Biochemist: The site on human thioredoxin domain-containing protein 8 mixes charged side chains with nonpolar surface and exposed backbone. How does a nanobody compensate for displacing water from all of these?

The target sequence is: MVQIIKDTNEFKTFLTAAGHKLAVVQFSSKRCGPCKRMFPVFHAMSVKYQNVFFANVDVNNSPELAETCHIKTIPTFQMFKKSQKVTLFSRIKRIICCYRSGFMSNLIFEFCGADAKKLEAKTQELM

The starting nanobody is: EVQLVESGGGLVQAGGSLRLSCAASGFTFSVLEDYWYRQAPGKQRVVVASIDSRGSTDYSNSVKGRFTISRDNAKNTVYLQMNSLKPEDTAVYYCARQDADGDVAYLHWGQGTQVTVSS

Backbone model:
């Protein structure tokens, strides 16, 4: 099931609910062609990987959240997990997104573009 | 990189009008949609008007009938005509553009222009 996140509080609640499990967040808009291609893929993955949390943020409805997470392109997929080790990638993004929002989860991977194979491969790798 | 620069903000009395301009410069891919957002003090930034690539417009209920978004493609400029202004329209107004090059859409934001409506 893909959860709809509207603001920073809902984002924080979502990551807290995921706990130690992988959380995958899609930043998108409804009229973005590449985003439209990914919606059915993202939904199918949410059904297939029931041990993974999936959410969508509409950047038009939630522009401040998109700004806080430094979203410059869509679709963008951010992956979060509670981890004992902090990677260089997650340290850069954590300072801006997770720390300012009070999140306990680390951003462990991010990529842009409508790449369904990459999305599924990374979900399988990081779950 | 696309740059968006808003202008036309200022102080106006209730019932008055203002026209905001958003001049886009730099390279632009295929425009998907242009937006005007506003952020009132202590509030979240929200969409008040949008215009898509076909010229179809949409408005928030709070401004419908009073505000008109338009685009001049030759000047690469988006406008917001604001009529019958109310004190609750006081906000920083931002233009935003989404354009695409096939596999991604890019998000561009202006820096904002202050609109203050006095009673």
């Amino acid at each position: 099931m893909v959860q709809i996140i509207k603001d920073t509080n809902e984002f924080k609640t979502f990551l807290t609910a995921a706990g130690h499990k992988l959380a995958v967040v899609q930043f998108s808009s409804k009229r973005c062609g590449p985003c439209k291609r990914m919606f059915p893929v993202f939904h199918a993955m949410s059904v297939k990987y029931q041990n993974v949390f999936f959410a969508n943020v509409d950047v038009n409805n939630s522009p401040e959240l998109a700004e806080t997470c430094h979203i410059k392109t869509i679709p963008t997929f951010q992956m979060f997990k509670k981890s004992q080790k902090v990677t260089l990638f997650s340290r850069i993004k954590r300072i801006i997104c997770c720390y300012r929002s009070g999140f306990m989860s680390n951003l462990i991977f991010e990529f842009c573009g409508a790449d369904a194979k990459k999305l599924e491969a990374k979900t399988q790798e990081l779950m | 990189e696309v740059q968006l620069v808003e202008s036309g903000g200022g102080l106006v009395q209730a019932g008055g009008s203002l026209r905001l301009s958003c001049a886009a410069s730099g390279f632009t891919f295929s425009v998907l949609e242009d937006y005007w957002y506003r952020q009132a003090p202590g509030k979240q930034r929200v969409v008040v008007a949008s215009i898509d690539s076909r010229g179809s417009t949409d408005y928030s209920n709070s401004v419908k009938g009073r505000f008109t978004i338009s685009r001049d493609n030759a000047k690469n400029t988006v406008y917001l005509q604001m009529n019958s202004l109310k004190p609750e329209d006081t906000a920083v107004y931002y233009c935003a553009r989404q354009d695409a090059d096939g596999d991604v859409a890019y998000l561009h934001w202006g820096q904002g222009t202050q609109v203050t409506v006095s009673s």

Structural biologist: Every structure and outcome here is computed, and none is confirmed by experiment. Numbering runs sequentially along each chain, without an antibody scheme.

In the binder's CDR3 loop, Ala105 and Leu107 form backbone-to-backbone hydrogen bonds with target Ile74 and Lys72. Binder Glu33 and Asp52 form salt bridges with target Arg31, as binder Asp103 does with target Arg37. The framework meets target Asn60, Pro63, Glu64 and Glu67. Each trial alters the incumbent, the best binder so far.

Biochemist: What does p.Glu33Asp + p.Asp103Leu do?

Structural biologist: Predicted binding is far weaker. Shortening one acid and removing another may disrupt the bridges to target Arg31 and Arg37, but the pose is too uncertain to tell.

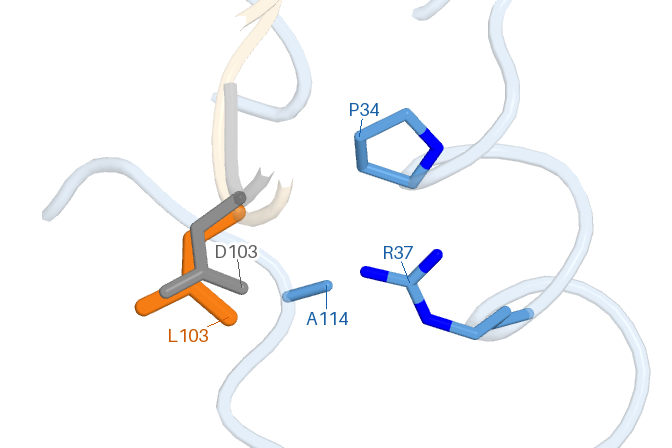
The p.Asp103Leu substitution near target Pro34, Arg37 and Ala114, with the old side chain gray, the new orange and target residues blue. Here and below, any dashes link polar atoms that lie close in one sampled model; the discussion ignores those that don't recur across predictions.

Biochemist: And p.Asp103Gln?

Structural biologist: It ranks better and becomes the incumbent. Neutral glutamine gives up the bridge to target Arg37 and only grazes target Pro34, Pro75, Gly113 and Ala114, while binder Val104 gains contact with target Ile74. The loop may settle more comfortably.

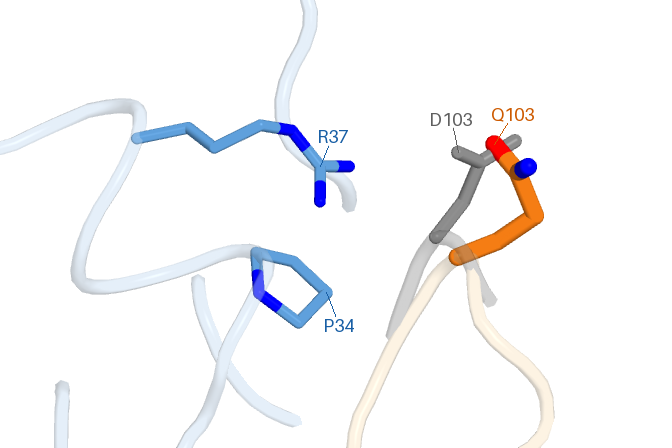
The p.Asp103Gln substitution beside target Pro34 and Arg37.

Biochemist: What about p.Val104Ile?

Structural biologist: The predicted effect is negative. The longer side chain keeps target Thr73 but trades Ile74 for Cys112 and Gly113. Binder Asp52 loses its bridge to target Arg31, and binder Ala105 leaves target Cys32, suggesting a wider shift.

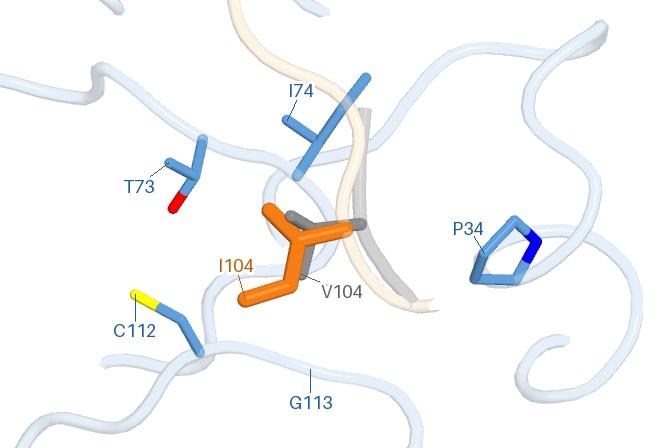
The p.Val104Ile substitution among target Thr73, Ile74, Cys112 and Gly113.

Biochemist: How does p.Leu107Asp fare?

Structural biologist: It ranks far worse, with no reliable pose. Leucine lies against target Val59, Ile71, Lys72 and Ile74, a largely nonpolar patch where burying a carboxylate is probably costly.

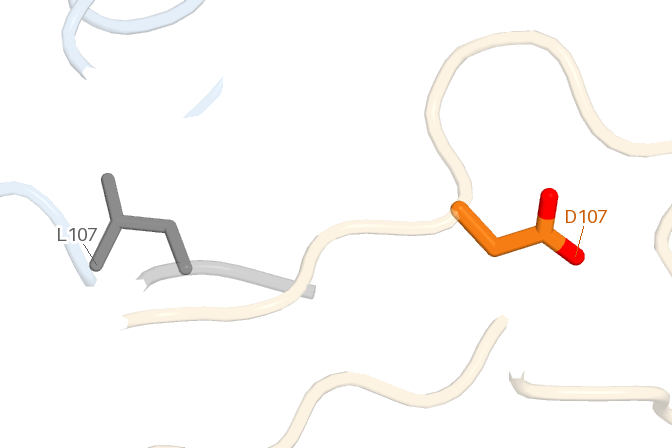
The p.Leu107Asp substitution, with the old binder overlaid on the new pose and no target residue close enough to draw.

Biochemist: What happens with p.Gln98His + p.Val104Ile + p.Ala105Val?

Structural biologist: The modelled interaction gets stronger, and all three carry forward. Binder His98 loses glutamine's hydrogen bonds to target Ser29 and Asn60, and binder Ile104 touches target Thr73 and Cys112. Binder Val105 retains alanine's backbone bond and its contacts with target Cys32 and Ile74, perhaps filling that space better. Since p.Val104Ile alone ranks worse, its companions probably matter, but neither is isolated.

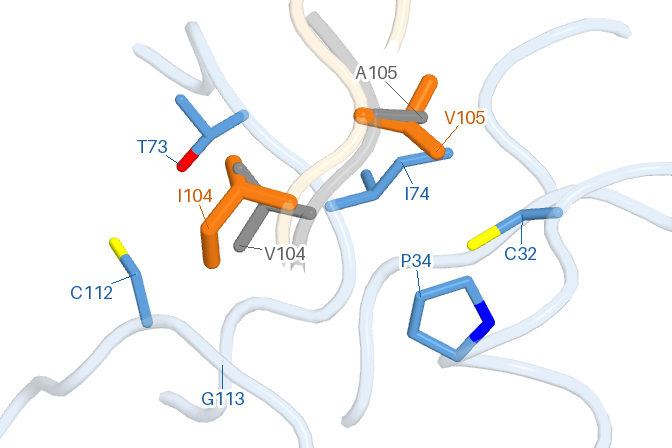
The p.Ala105Val and p.Val104Ile substitutions near target Cys32, Thr73, Ile74 and Cys112.

Biochemist: And p.Val105Ile?

Structural biologist: Predicted binding is weaker. Local contacts persist and binder Gln103 gains a hydrogen bond to target Arg37, but binder Glu33 and Asp52 lose contacts with target Arg31, and binder Leu107 leaves target Ile71. The extra carbon may nudge the binder out of place.

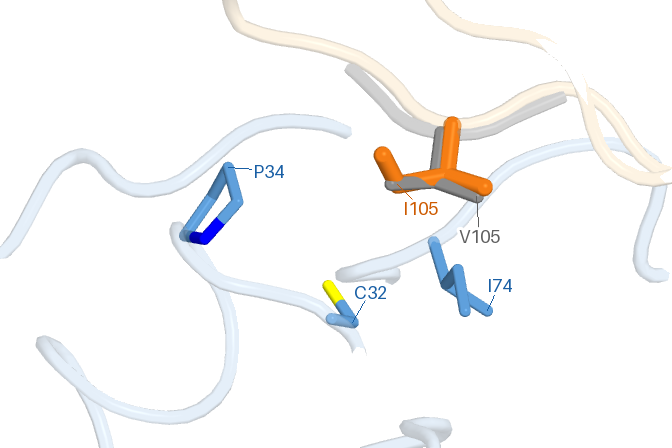
The p.Val105Ile substitution beside target Cys32, Pro34 and Ile74.

Biochemist: What does p.Gln103Asp do here?

Structural biologist: It ranks worse. The bridge to target Arg37 returns, replacing glutamine's faint contacts, while binder Leu107 loses target Ile71. An ion pair may not repay the cost of shedding water and repositioning a loop.

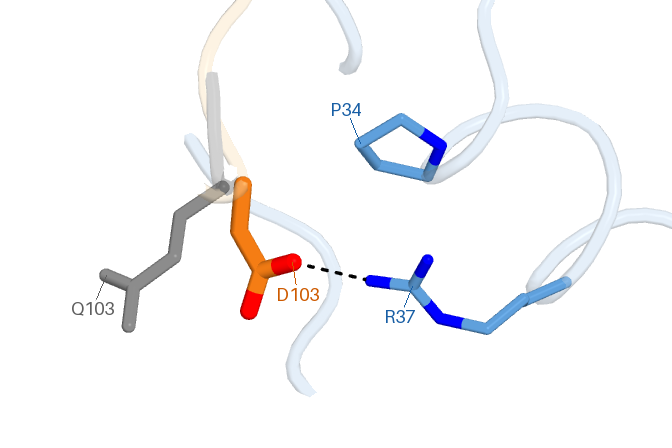
The p.Gln103Asp substitution near target Pro34 and Arg37.

Biochemist: And p.Ala100Ile + p.Gln103Asp?

Structural biologist: Predicted binding is stronger, giving a new incumbent. Binder Ala100 has no stable contact, whereas Ile100 rests on target Pro34. Binder Asp103 also meets that proline and bridges to target Arg37. Because p.Gln103Asp alone ranks worse, isoleucine makes the difference, plausibly by covering the nonpolar proline ring.

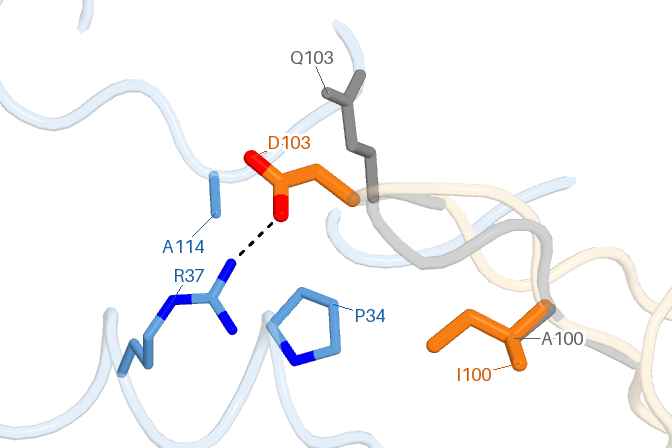
The p.Gln103Asp and p.Ala100Ile substitutions around target Pro34, Arg37 and Ala114.

Biochemist: How about p.His98Gln + p.Asp99Thr?

Structural biologist: The ranking is essentially unchanged, so the incumbent stays. Glutamine replaces histidine's light touch with a hydrogen bond to target Asn60, without evident benefit. Binder position 99 makes no lasting contact either way.

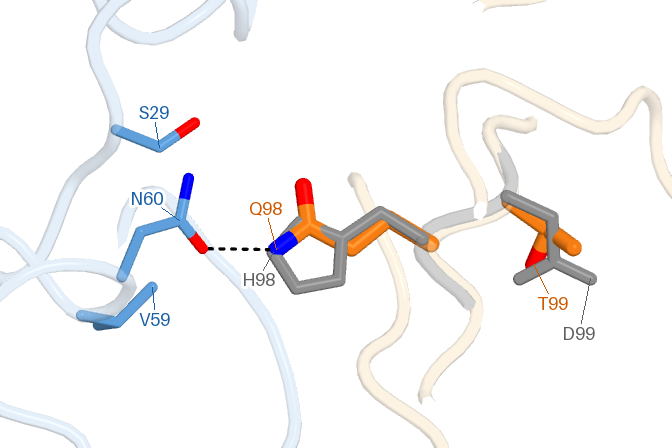
The p.His98Gln and p.Asp99Thr substitutions, with target Ser29, Val59 and Asn60.

Biochemist: What follows from p.Tyr35Leu + p.Ile104Phe?

Structural biologist: The predicted effect is about neutral, and neither is kept. Leucine loses tyrosine's hydrogen bond to target Asn60, while binder Glu33 and Tyr37 gain bonds to that residue. Phenylalanine exchanges target Thr73 for Cys112 and Gly113. Gains and losses may cancel.

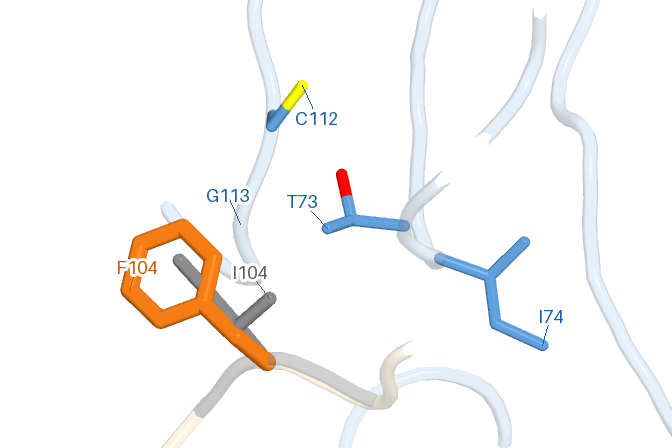
The p.Ile104Phe substitution among target Thr73, Ile74, Cys112 and Gly113.

Biochemist: And p.Ser56Ile + p.Leu107Asn?

Structural biologist: The modelled interaction gets much weaker. Asparagine keeps the backbone bond to target Lys72 but loses leucine's contacts with target Val59, Ile71 and Ile74. Binder Arg54 also approaches the similarly charged target Arg31. Binder position 56 makes no stable contact, so lost nonpolar packing is the likelier cause.

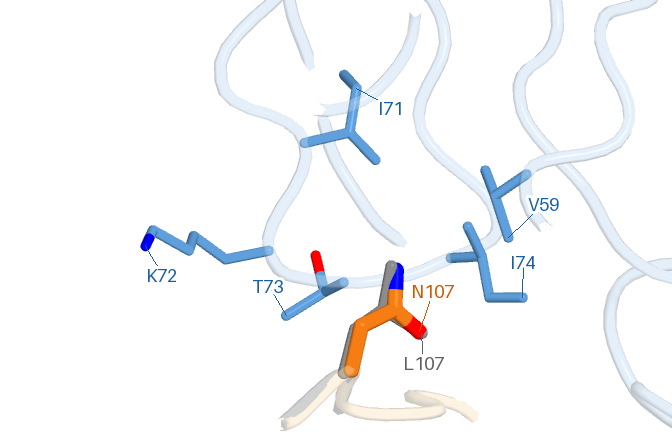
The p.Leu107Asn substitution near target Val59, Ile71, Lys72 and Ile74.

Biochemist: What of p.Leu32Thr + p.Ile100Gly + p.Leu107Trp?

Structural biologist: This trial ranks far worse. Threonine loses faint contacts with target Arg31 and Cys32, and glycine abandons target Pro34. Tryptophan keeps the backbone bond and target Val59, but reaches target Pro63 and Ala66 in place of Ile71 and Ile74. Its ring may be too bulky, though the effects cannot be separated.

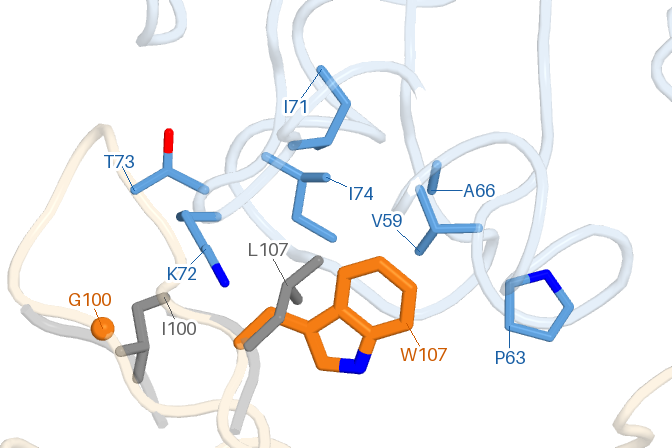
The p.Leu107Trp and p.Ile100Gly substitutions, with target Val59, Pro63, Ala66, Ile71 and Ile74.

Biochemist: And p.Asp103Glu + p.Ile104Phe + p.Leu107Tyr?

Structural biologist: Predicted binding is much weaker, with no dependable pose to read contacts from. Binder Phe104 is tolerated in an earlier combination, whereas every design replacing binder Leu107 falls sharply, so tyrosine is my main suspect.

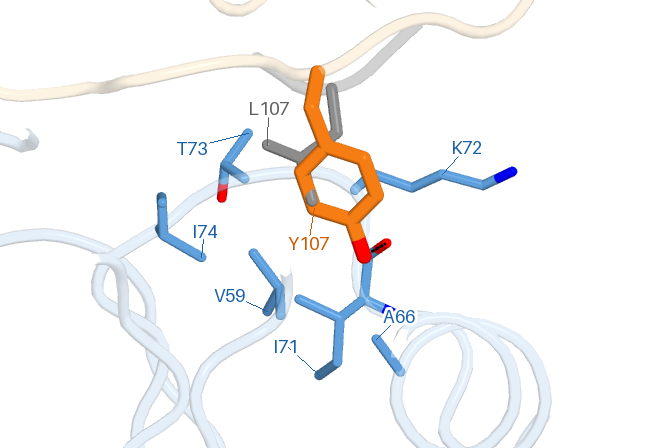
The p.Leu107Tyr substitution near target Val59, Ala66, Ile71 and Ile74.

Biochemist: What does p.Ser56Asp + p.His98Gln + p.Val105Ala give?

Structural biologist: A large negative predicted effect. Alanine holds target Ile74 but loses target Cys32, and binder Arg54 nears target Arg31. Glutamine regains hydrogen bonds to target Ser29 and Asn60, and aspartate has no stable contact. With p.His98Gln tolerated earlier, losing valine's bulk is a plausible but unproven cause.

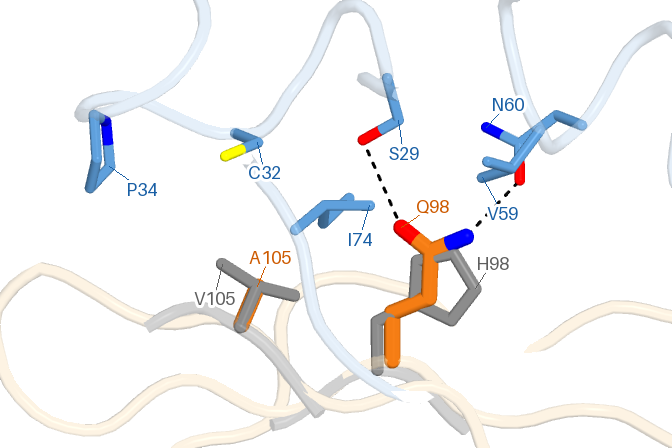
The p.Val105Ala and p.His98Gln substitutions near target Ser29, Cys32, Asn60 and Ile74.

Biochemist: And p.Ile100Val + p.Tyr106Gln?

Structural biologist: The modelled interaction gets slightly weaker. Valine no longer reaches target Pro34, and glutamine only brushes target Lys72 and Thr73, whereas tyrosine leans on that threonine. Binder Arg45 also loses its backbone hydrogen bond to target Glu64. Any of these could contribute.

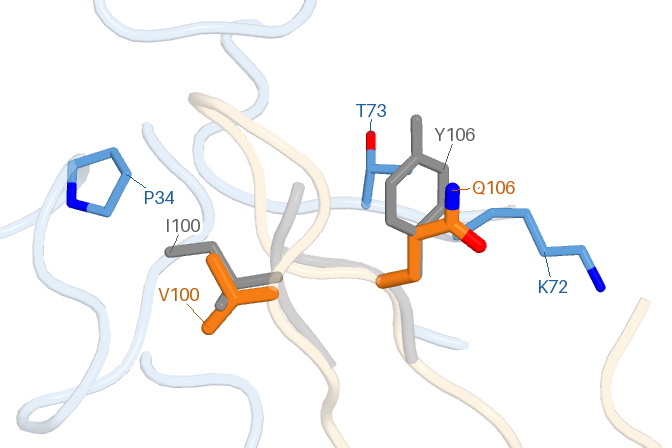
The p.Tyr106Gln and p.Ile100Val substitutions, with target Pro34, Lys72 and Thr73.

Biochemist: Which design ranks best overall?

Structural biologist: The one carrying p.Gln98His + p.Ala100Ile + p.Val104Ile + p.Ala105Val, with its original Asp103 restored. It ranks far better than the start, and its interface is confidently predicted.

Its sequence is: EVQLVESGGGLVQAGGSLRLSCAASGFTFSVLEDYWYRQAPGKQRVVVASIDSRGSTDYSNSVKGRFTISRDNAKNTVYLQMNSLKPEDTAVYYCARHDIDGDIVYLHWGQGTQVTVSS

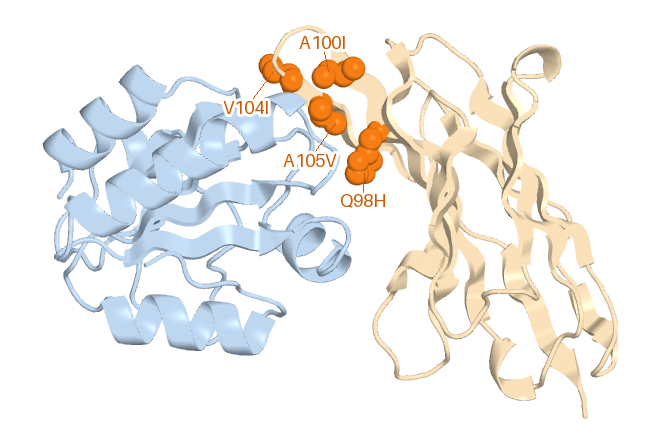
The whole complex, with the target pale blue, the binder pale orange and side chains differing from the start as orange spheres.

Biochemist: So what does this target want from a binder?

Structural biologist: The predictions favor a CDR3 that pairs its backbone with target Lys72 and Ile74 and carries aliphatic side chains of matching size. That means binder Leu107 against target Val59, Ile71 and Ile74, binder Val105 against target Cys32 and Ile74, and binder Ile100 on target Pro34. Binder Tyr106 covers target Thr73, while the framework supplies contacts from target Asn60 to Glu67.

Binder positions 98 and 104 look more permissive, depending on their neighbors. Binder Asp103 is accommodated alongside Ile100, although glutamine ranks better alongside Ala100, so a salt bridge guarantees nothing. The predictions disfavor designs with charged, polar or aromatic residues at binder position 107, alanine or isoleucine at 105, or shorter side chains at 100.